# A nanobody against Entamoeba PSF2, substitution by substitution

The surface covered by the nanobody on the DNA replication complex GINS protein PSF2 from Entamoeba combined strands, loops and helices, with charged side chains scattered among nonpolar ones. Every structure here was modelled, and every gain or loss was a computed estimate rather than a measurement.

Target sequence: MENTQYLSPLQQQFFSQDLCKVEIIPLNKIERLQMIIDNYGPYEEGIKYSIPLWLAIHFKQIGLCKIVIPHWLSLEQLKETLEEEQNNDDFTPLPYYYQEITYALMKYAADDFIDLDDIRGVFEDIRYCRMEKLRAGLRTINEESETIILTNVGASEITLLRDCIKRLFNSITSLSNAVDKAENVDYSHNLRNMNAQSQ

Starting nanobody (VHH): QVQLAETGGGLVQPGGARTLSCAASESVLSFYEMGWYRQAPGKPRELVAEIDKDGYILYGDSLKGRFTISRDNAANTVNLQMNNLAPEDTALYYCNAIRYKYARSDNYWGQGTQVTVSS

Predicted starting complex, target first:
């Protein structure tokens, strides 16, 4: 099998900042791994743990775990997200790194998906719909626009938007959609924290 | 509408054990993640344990090993076995049924059952 891959040094540096976490289910006990920055484990077989994406991919590639597909990336949730995206002018909430996480999981954890082909189709429809909204928004920007405020825009979308706006208008002063980047990366943990604080 | 009812609380000696039970009014275990949370006076509510519809368990920080969550789909209940209880485990314990969605989760809570550990 030739599809086993390691993260490039740049990808590993990006994900090691704990900006992207994912849940895993160990297939066997994973002994404590002591790193200079952090300690990881021990992880018991069959218990869920939230860990950095780079570590999860490493464990997955050497056969130590299943990766839990995030709730927002399930087929049912993506269909709901697409419907909301199509019926509203605003962006539907998604994790800040939703594209990066999705592509990494599709590449390194394809066998942990149920209905991967359907998920890929709906996910691409969401991306297309959001891109059309961005293009529509760009048509309304003029030289008098000094500040653009967007909600629920992902990292890749901000990067593309910022590059496009900067080429068209040298006077753009700020983009504002990066509140709580770490919170967006580990959405399952954040949802549980929010759930604990409800009521 | 899902209604959750907790039972099994009460006064416990340090080192003792207690089993909490949560009964659901409807058959929800195959669709929802079920969990136990607790709230001590003056502190935020925190996750104790969660069990998904496939039976995989997520424990809250520093609680693993003493607490065990299980579910009985036939009885439509979720149980929390608590062992080696200490005064810091004194709290109001809540049952929760949730279907996580990024923007809006479908969410149900019980009224809670008090567990008090005293010397």
């Amino acid at each position: 099998m030739e599809n086993t891959q390691y993260l490039s040094p740049l990808q590993q540096q990006f994900f090691s900042q704990d900006l992207c976490k994912v849940e895993i289910i160990p297939l066997n006990k994973i002994e404590r791994l002591q790193m200079i920055i952090d300690n990881y484990g021990p992880y018991e077989e069959g218990i869920k743990y939230s860990i950095p994406l780079w570590l999860a991919i490493h464990f997955k590639q050497i056969g130590l775990c299943k990766i839990v597909i995030p709730h927002w990336l399930s087929l049912e949730q993506l269909k709901e997200t697409l419907e909301e995206e199509q019926n509203n002018d605003d962006f539907t909430p998604l994790p800040y790194y939703y594209q990066e996480i999705t592509y990494a999981l599709m590449k390194y954890a394809a066998d942990d998906f149920i209905d991967l082909d359907d998920i890929r189709g709906v996910f691409e429809d969401i991306r297309y719909c959001r891109m059309e909204k961005l293009r529509a928004g760009l048509r309304t920007i003029n030289e008098e626009s000094e500040t653009i405020i967007l909600t629920n825009v992902g990292a890749s979308e901000i990067t593309l938007l910022r590059d496009c706006i900067k080429r068209l208008f040298n006077s753009i002063t700020s983009l504002s959609n990066a509140v709580d980047k770490a919170e967006n990366v580990d959405y399952s943990h954040n949802l549980r924290n929010m759930n604990a604080q409800s009521q | 509408q899902v209604q959750l009812a907790e039972t099994g609380g009460g006064l416990v000696q340090p080192g003792g054990a207690r089993t909490l039970s949560c009964a659901a009014s409807e058959s929800v275990l195959s669709f929802y993640e079920m969990g136990w949370y607790r709230q001590a006076p003056g502190k935020p509510r925190e996750l104790v344990a969660e069990i998904d519809k496939d039976g995989y368990i997520l424990y809250g920080d520093s609680l693993k090993g003493r607490f065990t969550i299980s579910r009985d789909n036939a009885a439509n209940t979720v149980n929390l076995q608590m062992n080696n209880l200490a005064p810091e485990d004194t709290a109001l314990y809540y049952c929760n049924a949730i279907r996580y969605k990024y923007a809006r989760s479908d969410n149900y809570w019980g009224q809670g059952t008090q567990v008090t550990v005293s010397s």

Residues are numbered sequentially along each chain, without an antibody numbering scheme. In the starting model, the binder's CDR2 lay against Ile25, Ile47 and Lys48 of the target, while CDR3 reached the target's His71, Glu80 and the loop from Pro93 to Pro95. Each trial was built on the best design so far and compared with it.

## Trial 1: Y59R + Y100H

Y59R + Y100H ranked lower than the starting design. The binder's Tyr59, in CDR2, had packed against the target's Ile47, and its Tyr100, in CDR3, against the target's His71. Arginine put a charge where a ring had met a hydrocarbon side chain, and histidine offered a smaller, more polar ring. The variant could not be placed confidently, so neither substitution could be singled out.

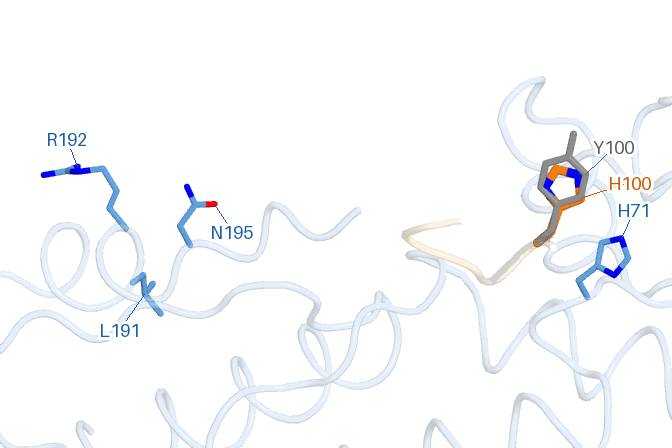
Y100H with the target's His71, Leu191, Arg192 and Asn195, showing the old side chain in gray, the new one in orange and target residues in blue. Throughout, dashed lines are the polar contacts of just the one model drawn; the discussion ignores those that don't recur across predictions.

## Trial 2: L58E + Y102R

L58E + Y102R was predicted to be deleterious. In CDR2, Leu58 had rested on the target's Lys48, and in CDR3, Tyr102 had covered the target's Pro93, Leu94 and Pro95. Glutamate beside a lysine might look attractive, but both substitutions brought charge to packing contacts, which may have been costly. No reliable pose emerged to test that explanation.

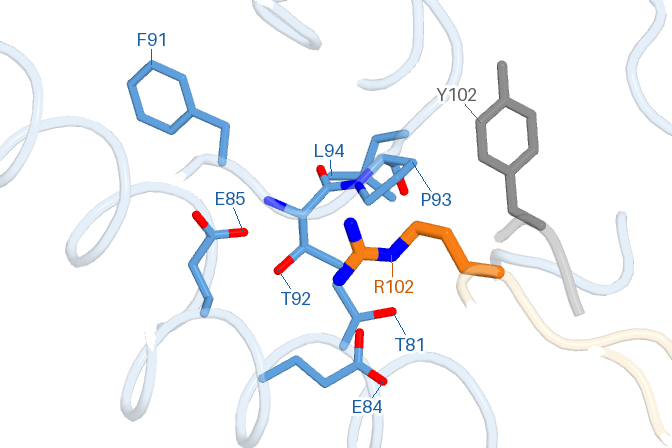
Y102R, overlaid on the earlier pose, with the target's Thr81, Glu84, Pro93 and Leu94.

## Trial 3: N96K + I98M

With N96K + I98M, the nanobody was less likely to bind, by the model. Both positions were at the base of CDR3, where Asn96 had made no persistent target contact and Ile98 had leaned on the target's Asn195. A new charge or the loss of a branched side chain could have unsettled the loop, but the variant's placement was too uncertain to say.

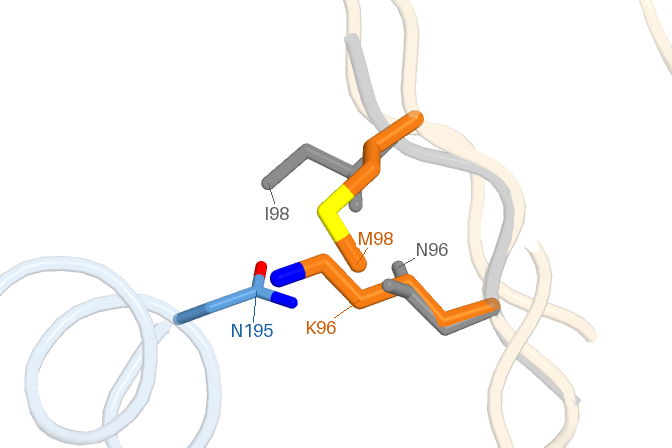
N96K + I98M, overlaid on the earlier pose, with the target's Asn195.

## Trial 4: I57W + K101Y

I57W + K101Y was expected to hurt. The binder's Ile57, in CDR2, had formed a backbone-to-backbone hydrogen bond with the target's Lys48, and Lys101 in CDR3 a salt bridge with the target's Glu80. Tyrosine could not supply the charge for that bridge. Tryptophan retained the backbone groups, although its bulk might have disturbed their alignment. The model found no convincing arrangement for this variant.

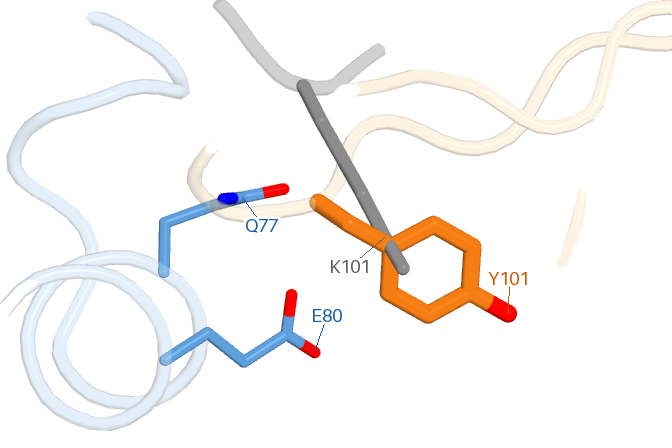
K101Y, overlaid on the earlier pose, with the target's Gln77 and Glu80.

## Trial 5: Y56F + Y100L + K101G + Y102R

The combination Y56F + Y100L + K101G + Y102R ranked lower. In CDR2, Tyr56 had packed on the target's Ile25 and Lys48, and phenylalanine removed only its hydroxyl. The CDR3 changes were more drastic, taking away the ring against the target's His71, the charge facing its Glu80 and the ring over its Pro93 loop. With no dependable pose, the cost could not be apportioned, and the starting design remained the best so far.

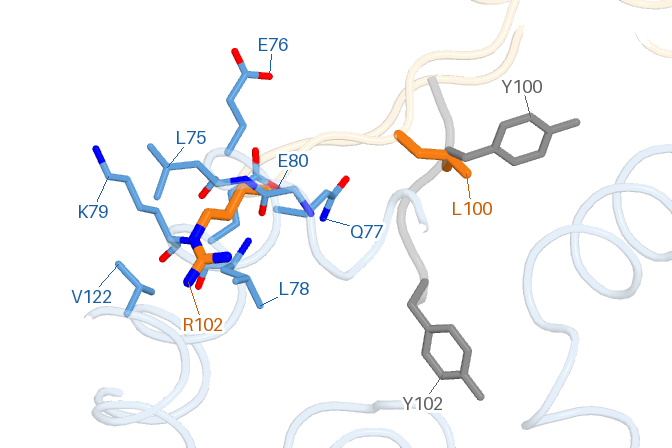
Y100L + Y102R, overlaid on the earlier pose, with target residues including Leu75, Gln77, Lys79 and Glu80.

## Trial 6: L58M + S105E

L58M + S105E was predicted to be beneficial and was carried forward. Where the binder's Leu58 had touched the target's Lys48, Met58 also reached the neighbouring strand residues Tyr49 and Ser50. A longer, flexible, uncharged side chain seemed well suited to lying along that strand. Position 105 in CDR3 had no lasting contact as either serine or glutamate, which made methionine the likelier contributor, though it was not tested alone.

Elsewhere, the binder's Tyr102 traded the target's Leu94 for Thr81, and its Glu50 came close to the like-charged Glu23 of the target. The binder also lost the hydrogen bond from Glu33 to the target's His71 and the packing of Tyr56 on the target's Lys48.

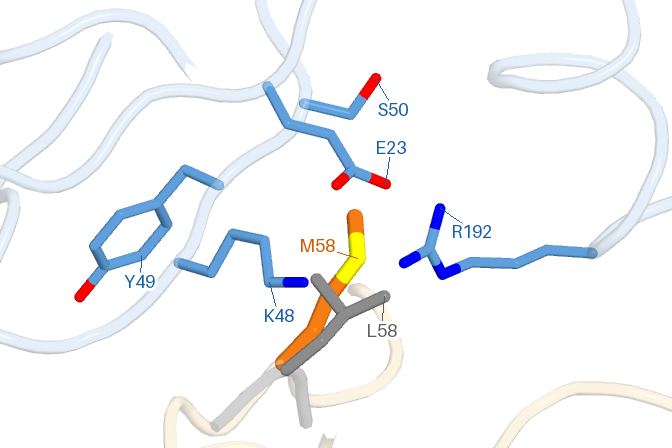
L58M with the target's Glu23, Lys48, Tyr49 and Ser50.

## Trial 7: E50A + K101R

E50A + K101R ranked far lower than the best design so far. Alanine removed the CDR2 carboxylate near the target's Glu23, and arginine preserved the charge of the binder's Lys101, which by now only grazed the target's Gln77 and Glu80. Both looked reasonable on electrostatic grounds, yet the model no longer settled on a pose. The earlier contacts did not explain so large a drop.

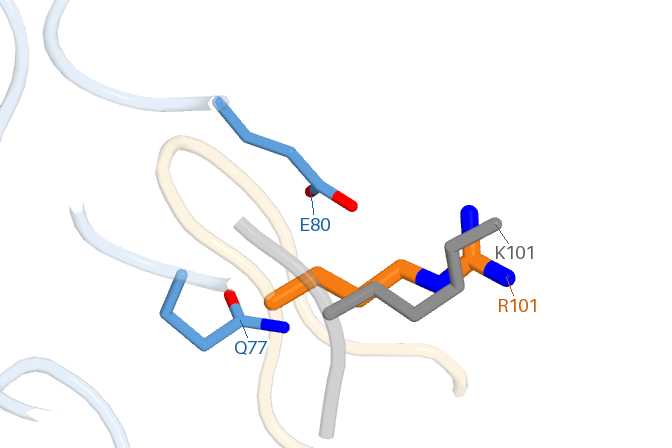
K101R with the target's Gln77 and Glu80.

## Trial 8: V28I + Y102G

By the model, V28I + Y102G made binding more likely, and both substitutions were kept. In the best design so far, the binder's Tyr102 had packed on the target's Glu80, Thr81, Glu84 and Thr92 while its backbone hydrogen-bonded to Gln77. Gly102 gave up the packing, but its backbone bonded to both Gln77 and Glu80. Glycine's small size and flexibility may have let CDR3 settle against this helix, which the arginine tried earlier would not have offered. Position 28 in CDR1 had no steady contact before or after, so its share was unknown.

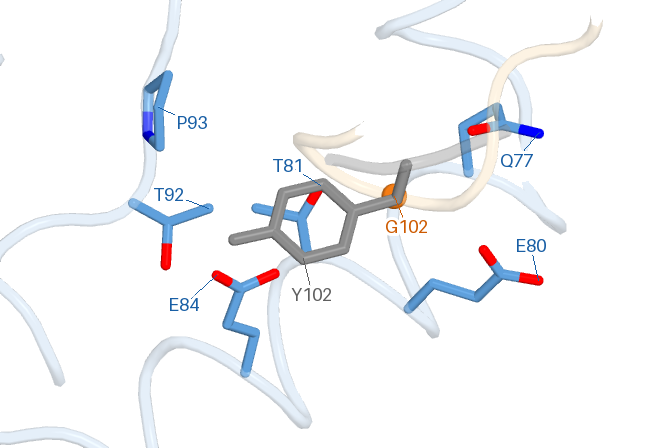
Y102G with the target's Gln77, Glu80, Thr81, Glu84, Thr92 and Pro93.

## Trial 9: Y56V + K101N

Y56V + K101N was expected to hurt badly. The binder's Tyr56 had been packing on the target's Ile25 and hydrogen-bonding to its Lys66, and valine had neither the reach nor the hydroxyl to do both. Asparagine removed the positive charge at binder position 101, which had only brushed the target's Gln77 and Glu80. The tyrosine was the more obvious loss, but that remained an inference, since the complex could not be modelled with confidence.

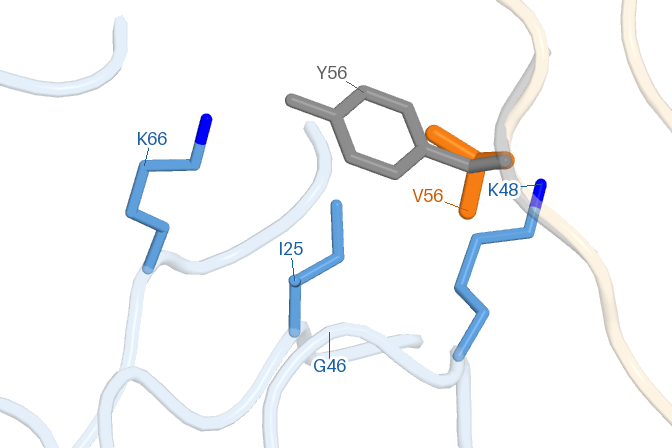
Y56V, overlaid on the earlier pose, with the target's Ile25, Gly46, Lys48 and Lys66.

## Trial 10: E33Q + K101Y

The model judged E33Q + K101Y strongly deleterious. In the best design so far, Glu33 in CDR1 was again hydrogen-bonded to the target's His71. The neutral Gln33 lost that bond and made only glancing contact with the target's Lys48, while Tyr101 lost the binder lysine's slight contact with the target's Gln77 and Glu80. The whole nanobody shifted, suggesting that one or both of the original charges had helped to position it.

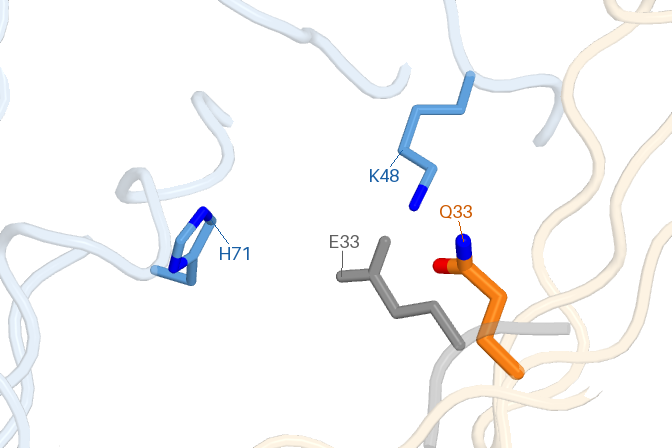
E33Q with the target's Lys48 and His71.

## Trial 11: D54E + N107H

D54E + N107H ranked higher and became the best design so far. Neither position 54 in CDR2 nor position 107 in CDR3 touched the target consistently, before or after. The pose shifted, however, and the binder's Arg104 gained packing against the target's Pro93. An indirect effect on loop shape was plausible, though the contacts did not show how it arose.

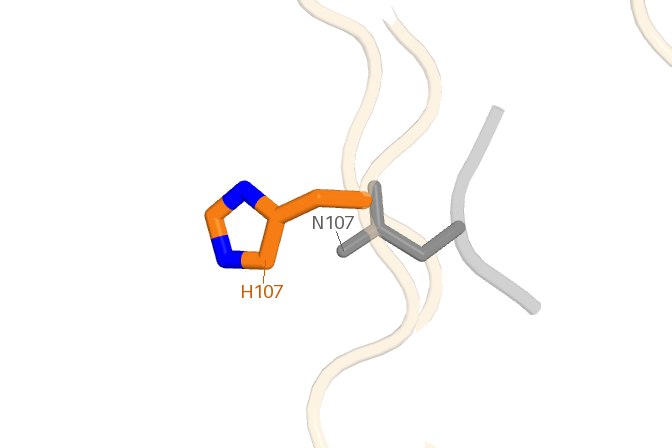
N107H, with no target residue close enough to be drawn.

## Trial 12: Y56F + I57W + Y59V + Y100L

Y56F + I57W + Y59V + Y100L left the nanobody much less likely to bind, by the model. In CDR2, Phe56 lacked the hydroxyl for bonding to the target's Lys66, Trp57 added bulk at the backbone pairing with its Lys48, and Val59 offered less surface to its Ile47. In CDR3, Leu100 replaced the ring that had lain on the target's His71. No trustworthy pose remained, suggesting that nonpolar character alone was no substitute for the original shapes and hydrogen bonds.

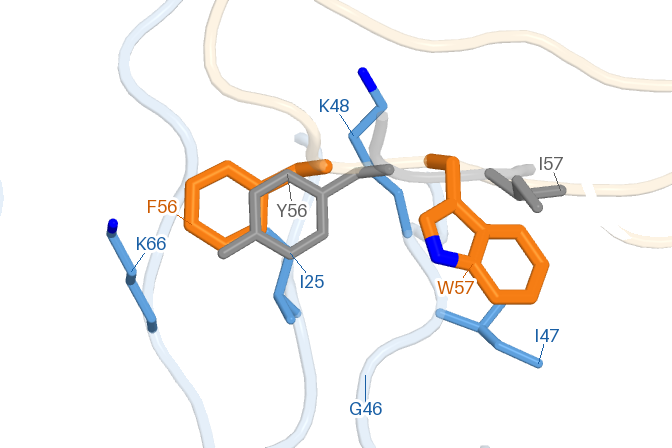
Y56F + I57W with the target's Ile25, Gly46, Ile47, Lys48 and Lys66.

## Trial 13: M58L + R104P

A much lower ranking followed M58L + R104P. The binder's Met58 had spread across the target's Glu23, Lys48, Tyr49 and Ser50, and the change restored the shorter leucine. Arg104 in CDR3 had formed a salt bridge with the target's Glu84 and packed on its Pro93; proline removed the charge and constrained the backbone. The result agreed with a preference for methionine, but the variant's pose was unresolved and the proline alone might have accounted for the drop.

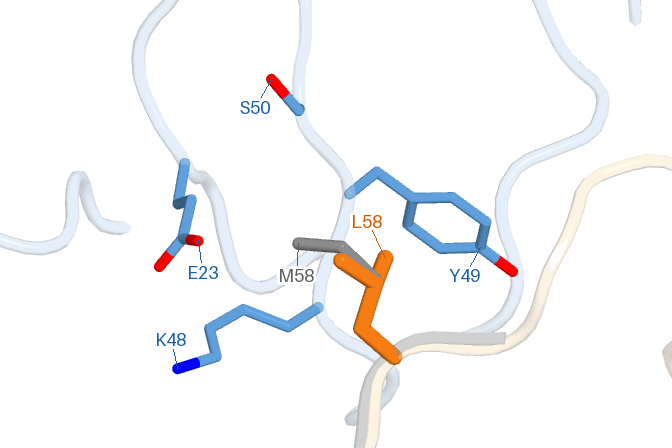
M58L, overlaid on the earlier pose, with the target's Glu23, Lys48, Tyr49 and Ser50.

## Trial 14: D52E + I57T + Y100V + A103L

D52E + I57T + Y100V + A103L was predicted to be highly deleterious. In CDR2, Asp52 had formed a salt bridge with the target's Lys48, and Ile57 had paired with that residue's backbone. Glutamate lengthened the acid, while threonine made position 57 smaller and more polar. In CDR3, Val100 removed the ring from the target's His71, and Leu103 added bulk where alanine had just reached the target's Trp72 and Pro93 loop. Crowding or lost packing could have been responsible, but there was no credible pose to inspect.

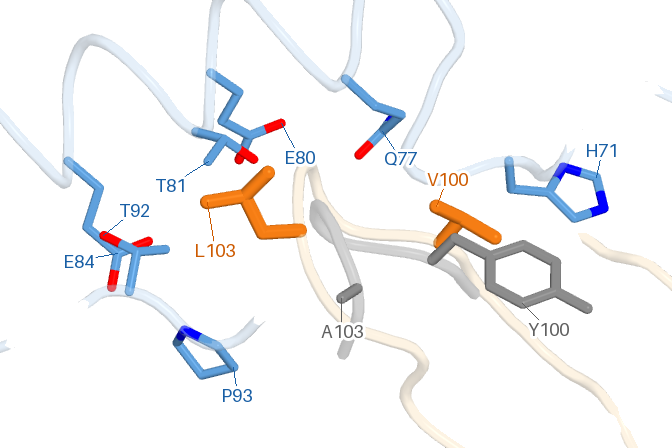
Y100V + A103L, overlaid on the earlier pose, with the target's His71, Gln77, Glu80, Thr81 and Pro93.

## Trial 15: S30N + Y32P + R99K + D106F

S30N + Y32P + R99K + D106F was expected to help and was retained. Positions 30 and 32 in CDR1, and 99 and 106 in CDR3, made no sustained target contact in either design. Nearby, the binder's Glu105 began packing on the target's His71, and its Glu33 approached the target's Glu23, a pairing of like charges. The loops may have adjusted, perhaps stiffened by proline, but no single substitution could be credited.

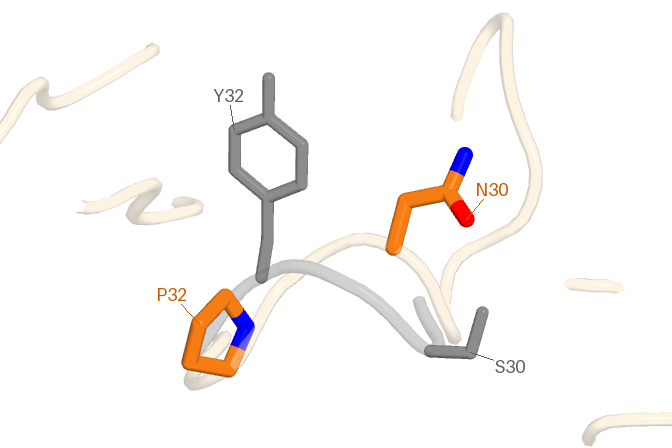
S30N + Y32P, with no target residue close enough to be drawn.

## The final design and what the target asks of a binder

The best design overall came from trial 15. It carried V28I + S30N + Y32P + D54E + L58M + R99K + Y102G + S105E + D106F + N107H, ranked far higher than the start and had a confidently predicted interface.

Final nanobody: QVQLAETGGGLVQPGGARTLSCAASESILNFPEMGWYRQAPGKPRELVAEIDKEGYIMYGDSLKGRFTISRDNAANTVNLQMNNLAPEDTALYYCNAIKYKGAREFHYWGQGTQVTVSS

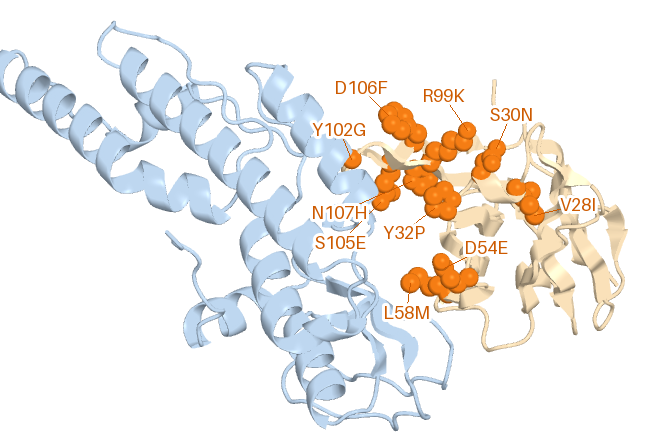
The final complex, with the target in pale blue, the binder in pale orange and the side chains that differ from the start as orange spheres.

The predictions favored a CDR2 built around the target's Lys48, with the binder's Asp52 supplying a salt bridge, Ile57 a backbone hydrogen bond and Met58 a flexible surface extending to the target's Glu23 and Tyr49. On either side, the binder's Tyr56 provided a ring for the target's Ile25 and a hydroxyl for its Lys66, and Tyr59 covered its Ile47.

In CDR3, they favored an aromatic Tyr100 against the target's His71 and Gln77, Gly102 with its backbone bonded to the target's Gln77, and a small Ala103 against the target's Trp72 and Leu94. The binder's Arg104 provided a long, positive side chain for the target's Glu84 and Pro93, and Glu105 added packing on the target's His71.

Because substitutions always came in groups, the preference at any one position remained an inference. Even so, the predictions argued against replacing the binder's tyrosines at 56, 59 and 100, changing Ile57, or putting glutamate at 58 or arginine at 102. Every variant that replaced the binder's Lys101 also ranked lower, despite its modest later contacts. The binder's Glu33 and Glu50 were tolerated near the target's Glu23, and the variants that neutralized either one ranked far lower, so the predictions favored leaving even those apparent mismatches in place.